# Design review: an antibody Fv against bacterial ribosomal protein uL24

The target is the large ribosomal subunit protein uL24 from bacteria, or possibly one domain of it. Every structure and every ranking below was computed, not measured in a binding experiment. Residues are numbered sequentially along each chain.

Target sequence: MHVRKGDKVLVGTGDDKGKKGKVLKVLPGKGRALVEGVNFVKRHTRPNRTNPQGGIVEKEAPLNASNLRVVCPGCGEAKGFRRSRDDEGRLKRVCRSCGESF

Starting design, heavy chain then light chain: VH: EVQLLESGGGLVQPGGSLRLSCAASGFTSDDDPMSWVRQAPGKGLEWVSAISGSGRGTYYADSVKGRFTISRDNSKNTLYLQMNSLRAEDTAVYYCAKRADTGDPLAFWGQGTLVTVSS VL: DIVMTQSPDSLAVSLGERATINCKSSQSLFDSFLDVNQLAWYQQKPGQPPKLLIYWAYRRASGVPDRFSGSGSGTDFTLTISSLQAEDVAVYYCQQYFSYPWTFGQGTKVEIK

Backbone model:
């Protein structure tokens, strides 16, 4: 996946289009991620009629990673990246806007 | 409410230096870049410089590269512009500007501070 | 650098009439990820800082009256004031925020005829 836990990402579609948030968790098997402050859904922790402690709670739900673009930690732009390898063979992300590795 | 207040403007000789400050207050997001925009008397707007929320990404108009340095201190909610080797054409009102939470380009502006470069 | 060119340089319009300002960019401002054009319009009255009117070429900023509208795509954009009011006398600027350095158009002065 092109996003990692801890990345700042820009949301490209939906009600949260244009918002940024930190990736809290990546769900690689489905290509989804949890993003802080993004994609709130209402969760029914519904009580029956005798337990009013239930209620509607809003929390982040996973969203498709294709709707996310990484915000470069160096320049702060979300213009995409390419992959390259450093001298030790480690994969690096190279910002298309500023050219910094991250 | 977000408020931006510039300071540090004044009269300076060509070749001199000034440091502008912009104090931010109210609810602000430090995710977004902040910018300096200037306007020479009777002229249009010119974007001068921007800095990322982290302070690591800096950008400059060609007219000021090598002479101006943008920085920020997030602990003080303050944006700076160090201006060196000032020229007469740098005479302008300098605005501090910031985007809104939803990704608007420059939704918040200060009142500006005047820099006059004159011998 | 992306050059922004406005037309006309000045415009005189009667109260209640339509004012139309054009802005052309030297490159496309379309962001395929966000599916919008990264163009803004600002209003500036004498002695005041600029005020954001329009972003994404068409979206009104908060508190902007309905008589202001933006349109266009790619390289050709338009700001329309559907019924000019006295308080709309100002200089209007387009601005691209697609790539650094960000650039403004030269401005269009709107006056009451």
């Amino acid at each position: 996946m092109h996003v990692r836990k801890g990345d700042k990402v820009l949301v490209g579609t939906g009600d949260d289009k244009g918002k940024k948030g930190k990736v809290l968790k990546v769900l690689p098997g489905k290509g989804r991620a949890l993003v802080e402050g993004v994609n709130f859904v209402k969760r029914h922790t519904r009580p029956n009629r005798t337990n009013p402690q239930g209620g509607i709670v809003e929390k982040e739900a996973p969203l498709n990673a294709s709707n996310l673009r990484v915000v470069c930690p160096g320049c702060g732009e979300a213009k995409g990246f390419r992959r390259s390898r450093d001298d030790e063979g480690r994969l690096k992300r190279v910002c298309r806007s500023c050219g910094e590795s991250f | 409410e977000v408020q931006l207040l510039e300071s540090g403007g004044g009269l300076v000789q060509p070749g001199g230096s000034l440091r502008l400050s912009c104090a931010a207050s109210g609810f602000t997001s430090d995710d977004d870049p902040m910018s300096w925009v200037r306007q020479a008397p009777g002229k249009g707007l010119e974007w001068v410089s921007a800095i990322s929320g982290s302070g690591r990404g800096t950008y400059y108009a060609d007219s000021v590269k090598g002479r101006f340095t943008i920085s920020r201190d997030n602990s003080k909610n303050t944006l700076y512009l160090q201006m060196n080797s000032l020229r007469a054409e740098d005479t302008a009102v300098y605005y501090c500007a910031k985007r809104a939470d939803t990704g608007d380009p420059l939704a918040f502006w200060g009142q500006g501070t005047l820099v006059t470069v004159s011998s | 650098d992306i050059v922004m060119t406005q037309s006309p340089d000045s415009l005189a319009v009667s109260l209640g009439e339509r004012a139309t300002i054009n802005c052309k960019s030297s490159q496309s401002l379309f962001d395929s990820f966000l599916d919008v054009n990264q163009l803004a319009w600002y209003q500036q009255k004498p002695g005041q800082p600029p005020k954001l009117l329009i972003y994404w070429a068409y979206r009104r900023a908060s508190g902007v009256p309905d008589r202001f509208s933006g349109s266009g795509s790619g390289t050709d954009f338009t700001l329309t004031i559907s019924s000019l009011q006295a308080e709309d006398v100002a200089v209007y600027y387009c601005q691209q925020y697609f790539s650094y350095p960000w650039t403004f158009g030269q401005g269009t002065k709107v006056e009451i005829k």

## Heavy-chain R56G with light-chain Y100S

In the starting design, heavy-chain R56, in CDR-H2, hydrogen-bonded through its side chain to the backbone of target P73 and packed against target G74. Light-chain Y100, in CDR-L3, hydrogen-bonded to target E77 and lay against it. The first variant replaced the arginine with glycine and the tyrosine with serine.

By the score it was far inferior to the starting design, which remained the best design so far. The model gave no trustworthy placement, so there were no new contacts to read. A likely reason is lost reach: glycine has no side chain and serine's is short. The pair cannot be separated.

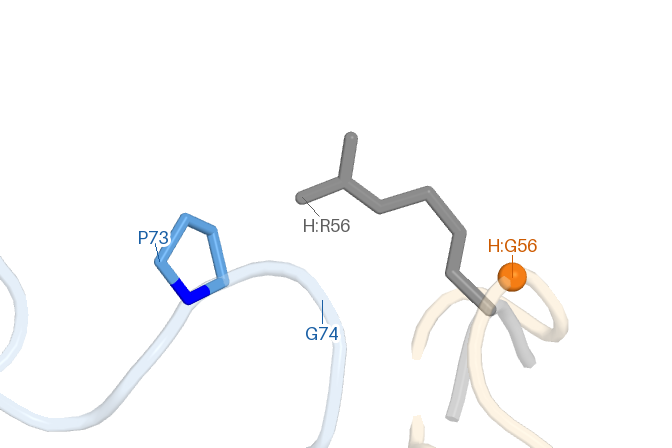
Heavy-chain R56G laid onto the earlier pose, with the old side chain gray, the new one orange and target residues P73 and G74 blue. Each close-up shows one of several predicted models, with close polar atoms joined by dashes; some don't hold up in repeat predictions, and the text doesn't count them.

## Heavy-chain S52K with light-chain D35E

Heavy-chain S52, in CDR-H2, packed against target C75. Light-chain D35, in CDR-L1, only came near target K17. This variant put lysine at the first position and glutamate at the second.

The result was far inferior by the score, and neither substitution was kept. Again the modelled pose was too uncertain to interpret. Lysine is much larger than serine and carries a charge, so it may not have fitted the space beside C75, though the light-chain change could have contributed.

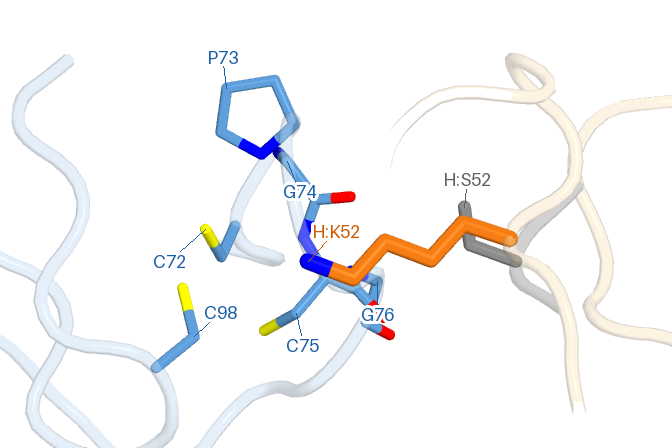
Heavy-chain S52K laid onto the earlier pose, near target residues P73, G74 and C75.

## Heavy-chain D31W with light-chain F33Y

Heavy-chain D31, in CDR-H1, packed on target K8 and formed a salt bridge with it. Light-chain F33, in CDR-L1, packed across target L10, V11, G12, N67, L68 and R69. The variant carried tryptophan in place of the aspartate and tyrosine in place of the phenylalanine.

The score placed it far below the best design so far, which stood unchanged. No reliable pose emerged. Tryptophan has no negative charge to pair with K8, which may have mattered; whether tyrosine's added hydroxyl also did harm cannot be told from this pair.

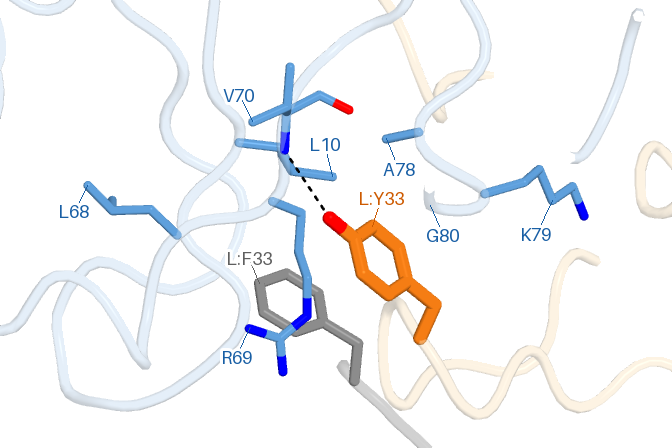
Light-chain F33Y beside target residues L10, L68 and R69.

## Heavy-chain S54G with light-chain Y100F

Heavy-chain S54, in CDR-H2, hydrogen-bonded through its side chain to the backbone of target P73. Light-chain Y100 still had its hydrogen bond and packing with target E77. Here glycine replaced the serine and phenylalanine replaced the tyrosine.

This variant was inferior by the score, and the starting design was retained. The pose shifted: G54 sat only near target G74, and F100 had no lasting target contact. Heavy-chain D101 gained a salt bridge with K8 and packing on K20, and heavy-chain T102 gained a backbone hydrogen bond to K20, while D31 no longer packed on K8. Both substitutions removed a hydroxyl group, so lost hydrogen bonding is a plausible reason, with the share of each unknown.

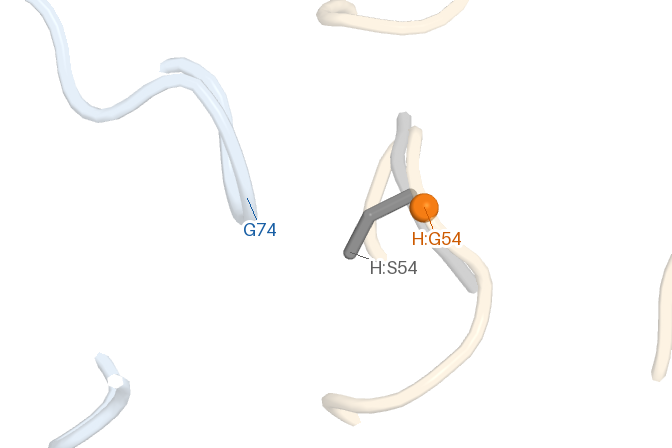
Heavy-chain S54G in the new pose with the old binder laid onto it, near target residue G74.

## Heavy-chain D101P

Heavy-chain D101, in CDR-H3, had no lasting contact with the target in the starting design. A single substitution made it proline.

The variant was superior by the score and became the best design so far, so P101 was carried forward. P101 itself came only loosely near target G18 and K20. Elsewhere, heavy-chain D104 gained a salt bridge with K20, while D31 lost its packing on K8 but kept its salt bridge there. Proline restricts the backbone, which may have favored a useful loop shape, but the contacts do not prove it.

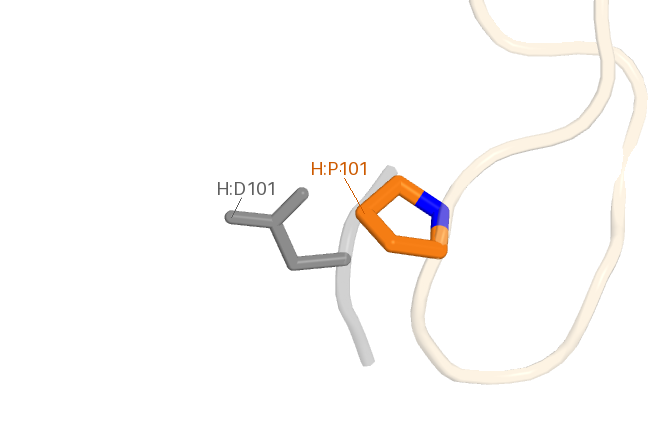
Heavy-chain D101P, with no target residue close enough to be drawn.

## Heavy-chain D104N with light-chain D35G

Heavy-chain D104, in CDR-H3, now held its salt bridge with target K20, and light-chain D35 remained only near K17. The next variant changed D104 to asparagine and D35 to glycine.

It came out inferior by the score, and the design with P101 stayed in place. N104 kept a hydrogen bond to K20, and D31 regained packing on K8, but T102 lost its packing on target G18. Asparagine is close to aspartate in size yet uncharged, so the missing charge beside K20 is a reasonable suspect. G35 was still only near K17, and its effect was not isolated.

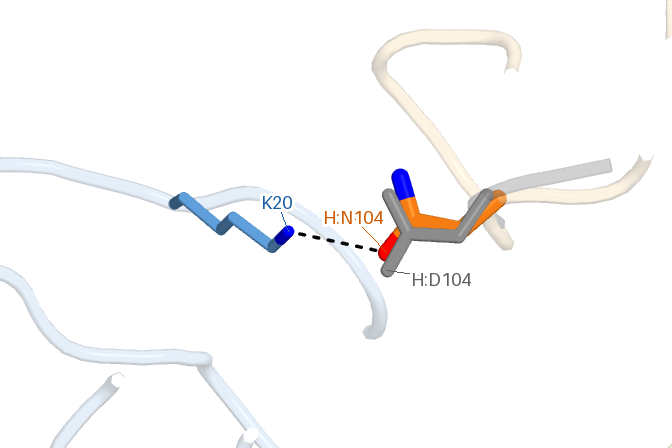
Heavy-chain D104N beside target residue K20.

## Light-chain R59T

Light-chain R59, in CDR-L2, had no lasting contact with the target. It was replaced alone, by threonine.

By the score the variant was about level with the best design so far, and the substitution was not adopted. T59 made no lasting target contact either, which fits the absence of a clear effect.

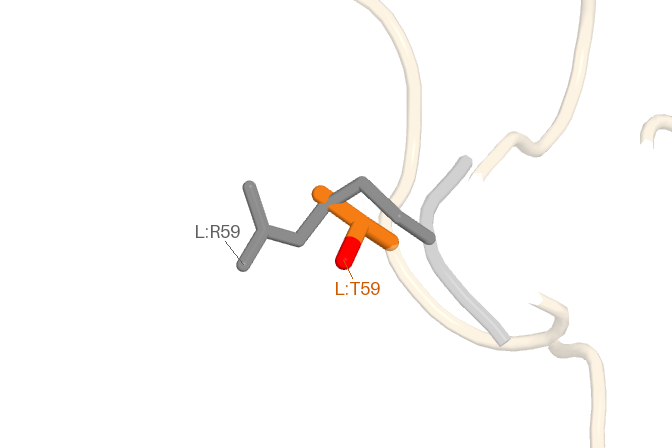
Light-chain R59T, with no target residue close enough to be drawn.

## Heavy-chain D31E with light-chain L34N

Heavy-chain D31 formed a salt bridge with target K8. Light-chain L34, in CDR-L1, packed on target L10 and made a backbone hydrogen bond to K17. The variant had glutamate at the first position and asparagine at the second.

Far inferior by the score, it left the best design so far as it was. The placement was too doubtful to yield contacts. Asparagine is polar and suits greasy L10 less well than leucine, which is one possible reason. Glutamate keeps the charge but is longer, and its part in the result is unknown.

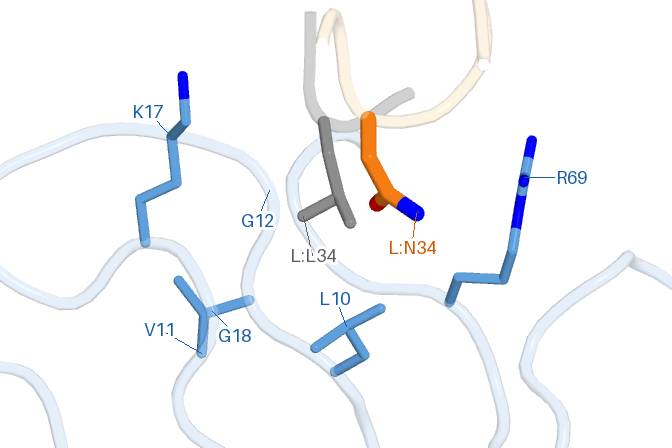
Light-chain L34N laid onto the earlier pose, near target residues L10, V11 and K17.

## Heavy-chain D104S

Heavy-chain D104 still paired with target K20 through a salt bridge. This time it was changed alone, to serine.

The variant was inferior by the score, so D104 was kept. S104 had no lasting target contact, and T102 again lost its packing on G18. Serine is shorter and uncharged, so it could not replace the salt bridge, the likeliest reason for the drop.

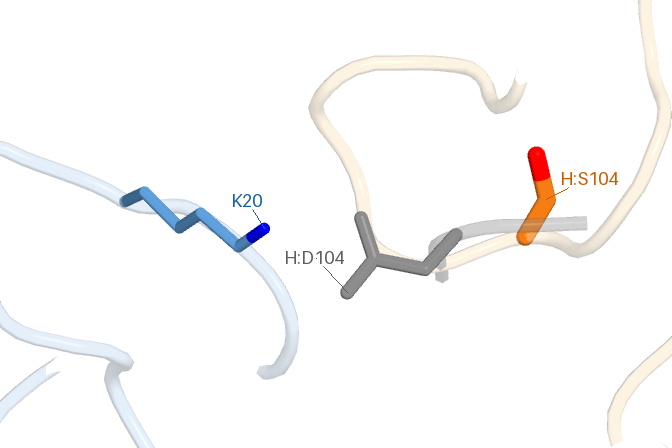
Heavy-chain D104S beside target residue K20.

## Heavy-chain R56H with heavy-chain D104Q

In the best design so far, heavy-chain R56 packed on target E100 and formed a salt bridge with it, while D104 held its salt bridge with K20. Histidine replaced the arginine and glutamine replaced the aspartate.

The score put this variant far below the best design so far, and neither substitution was retained. The model offered no dependable pose. Glutamine lacks the charge to pair with K20, and histidine is shorter than arginine and less reliably charged; either change, or both, could have weakened the predicted interface.

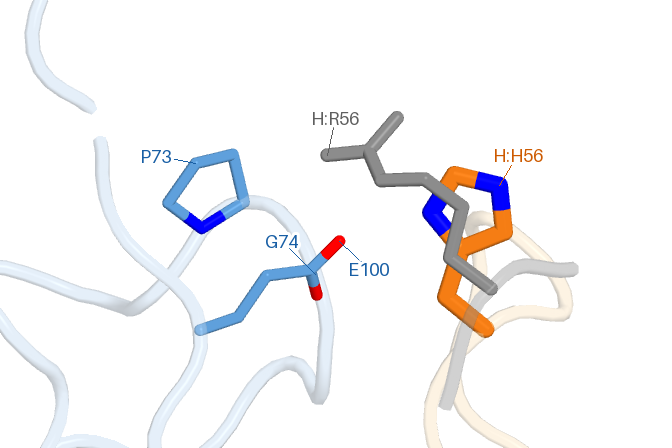
Heavy-chain R56H near target residues P73, G74 and E100.

## Heavy-chain T102V with light-chain Q38R

Heavy-chain T102, in CDR-H3, packed on target G18. Light-chain Q38, in CDR-L1, had no lasting target contact. The variant introduced valine at the first position and arginine at the second.

It was superior by the score and became the best design so far, carrying V102 and R38 forward together with P101. V102 packed on both G18 and K19, while R38 made no lasting contact. Valine's less polar side chain may have suited this packing better, but the two substitutions were never tested apart.

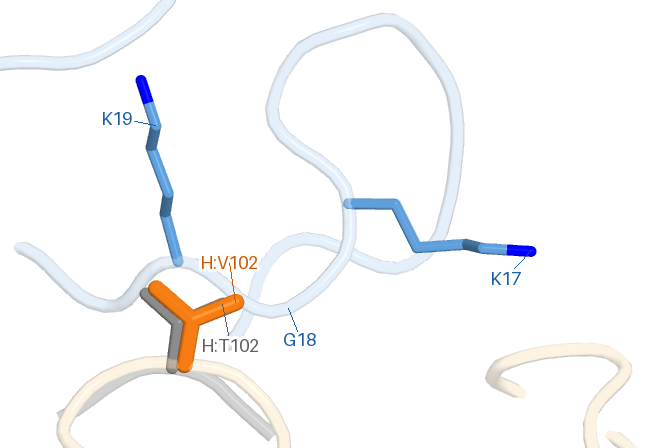
Heavy-chain T102V beside target residues K17, G18 and K19.

## Light-chain F33P

Light-chain F33 still packed across target L10, V11, G12, N67, L68 and R69. It was now changed alone, to proline.

The variant was far inferior by the score, and F33 was kept. No trustworthy pose remained. Proline is smaller and not aromatic, so it probably could not cover the same broad surface.

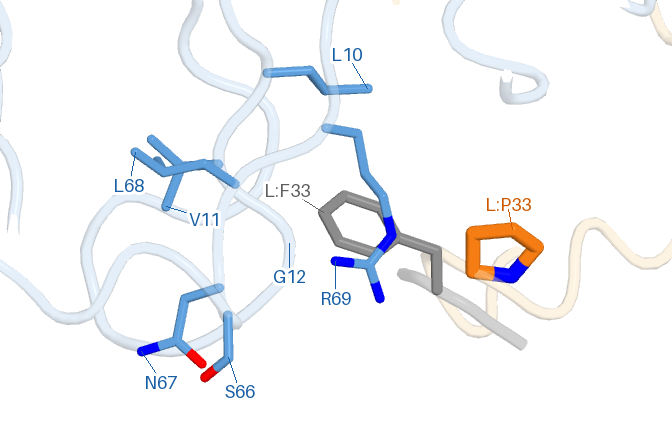
Light-chain F33P beside target residues L10, V11, N67, L68 and R69.

## Heavy-chain S52D

Heavy-chain S52 hydrogen-bonded through its side chain to the backbone of target G74 and packed on C75. A single substitution made it aspartate.

This too was far inferior by the score, and the serine stayed. D52 packed on G74, but the hydrogen bond and the packing on C75 were gone. Like lysine earlier, aspartate is larger than serine and charged, which may be what this spot tolerates poorly.

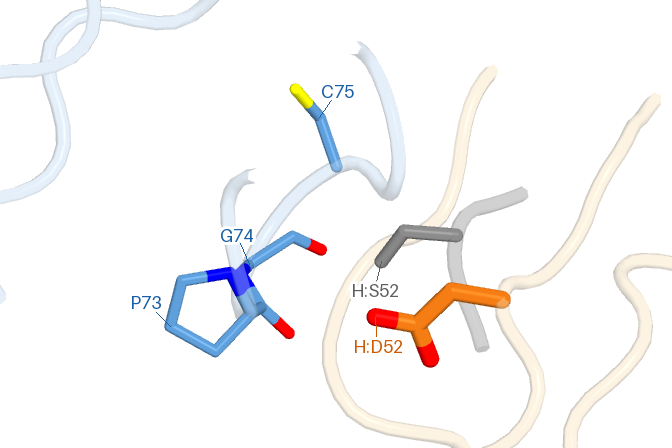
Heavy-chain S52D beside target residues P73, G74 and C75.

## Light-chain L34F

Light-chain L34 packed on target L10 and kept its backbone hydrogen bond to K17. Phenylalanine replaced it, with no other change.

The variant ranked far inferior by the score, leaving the best design so far untouched. Its pose could not be trusted. Phenylalanine is also greasy, so polarity cannot be the explanation here; its larger ring may not have fitted.

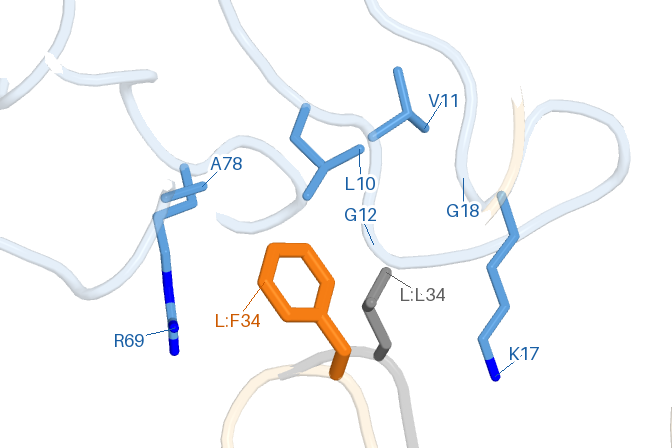
Light-chain L34F laid onto the earlier pose, near target residues L10, V11 and K17.

## Heavy-chain G57V

Heavy-chain G57, in CDR-H2, came only loosely near target G74 in the best design so far. It was replaced by valine, alone.

The variant was superior by the score and became the best design so far. V57 packed on target C75 and C98, and P101 gained a backbone hydrogen bond to K20. The likely reason is that valine supplied a nonpolar side chain where glycine had none.

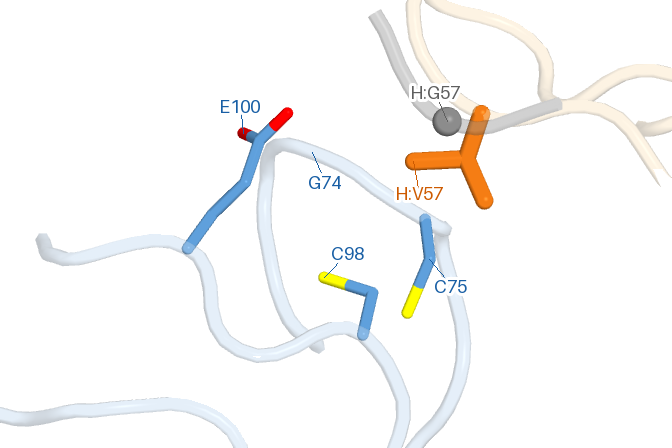
Heavy-chain G57V beside target residues G74, C75, C98 and E100.

## The final design

The overall best was this last variant, with heavy-chain G57V, D101P and T102V and light-chain Q38R. It was far superior to the starting design by the score, though its predicted interface was only moderately confident.

Final design, heavy chain then light chain: VH: EVQLLESGGGLVQPGGSLRLSCAASGFTSDDDPMSWVRQAPGKGLEWVSAISGSGRVTYYADSVKGRFTISRDNSKNTLYLQMNSLRAEDTAVYYCAKRAPVGDPLAFWGQGTLVTVSS VL: DIVMTQSPDSLAVSLGERATINCKSSQSLFDSFLDVNRLAWYQQKPGQPPKLLIYWAYRRASGVPDRFSGSGSGTDFTLTISSLQAEDVAVYYCQQYFSYPWTFGQGTKVEIK

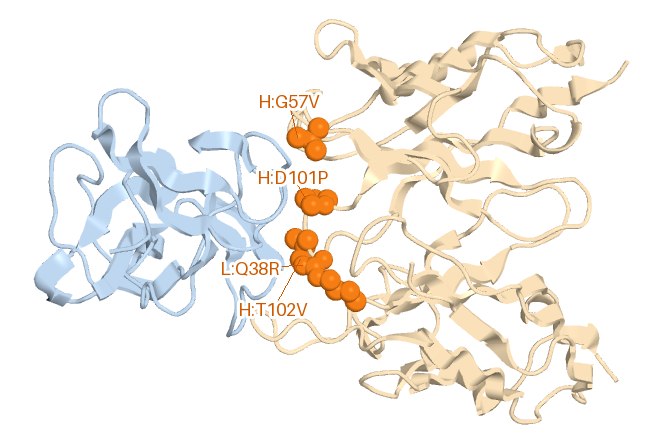
The whole final complex, with the target pale blue, the binder pale orange and the side chains that differ from the start shown as orange spheres.

## What this target wants from a binder

The predictions favored a greasy light-chain contact flanked by charge pairs and close heavy-chain packing. Light-chain F33 covered the patch around L10 and L68, and proline alone was far inferior there; tyrosine was tested only in a pair. Light-chain L34 looked equally particular: phenylalanine alone failed by the score, as did asparagine in a pair, so a mid-sized greasy side chain is the safer choice.

Basic target residues called for acidic partners. Heavy-chain D104 faced K20, and serine alone was inferior there, as were the pairs containing asparagine or glutamine. Heavy-chain D31 faced K8, but its replacements were never tested alone. Acidic E100 was matched by heavy-chain R56, where the evidence for keeping arginine likewise comes only from pairs.

Along P73, G74 and C75, heavy-chain S52 was best left small and uncharged: aspartate alone was far inferior, and so was the pair with lysine. Valine at heavy-chain position 57 was favored for its packing on C75 and C98. Heavy-chain S54 and light-chain Y100 were changed only in inferior pairs, so keeping their hydroxyl groups is prudent but not proven.

In CDR-H3, proline at 101 was favored on its own, while valine at 102 was favored only alongside light-chain R38. That arginine sat near the like-charged K79 in the final model, so it deserves a separate test. Light-chain R59 appeared free to vary, at least to threonine. The main things to avoid were losing the charge opposite K20, adding bulk or charge at S52, and disturbing the greasy contacts of F33 and L34.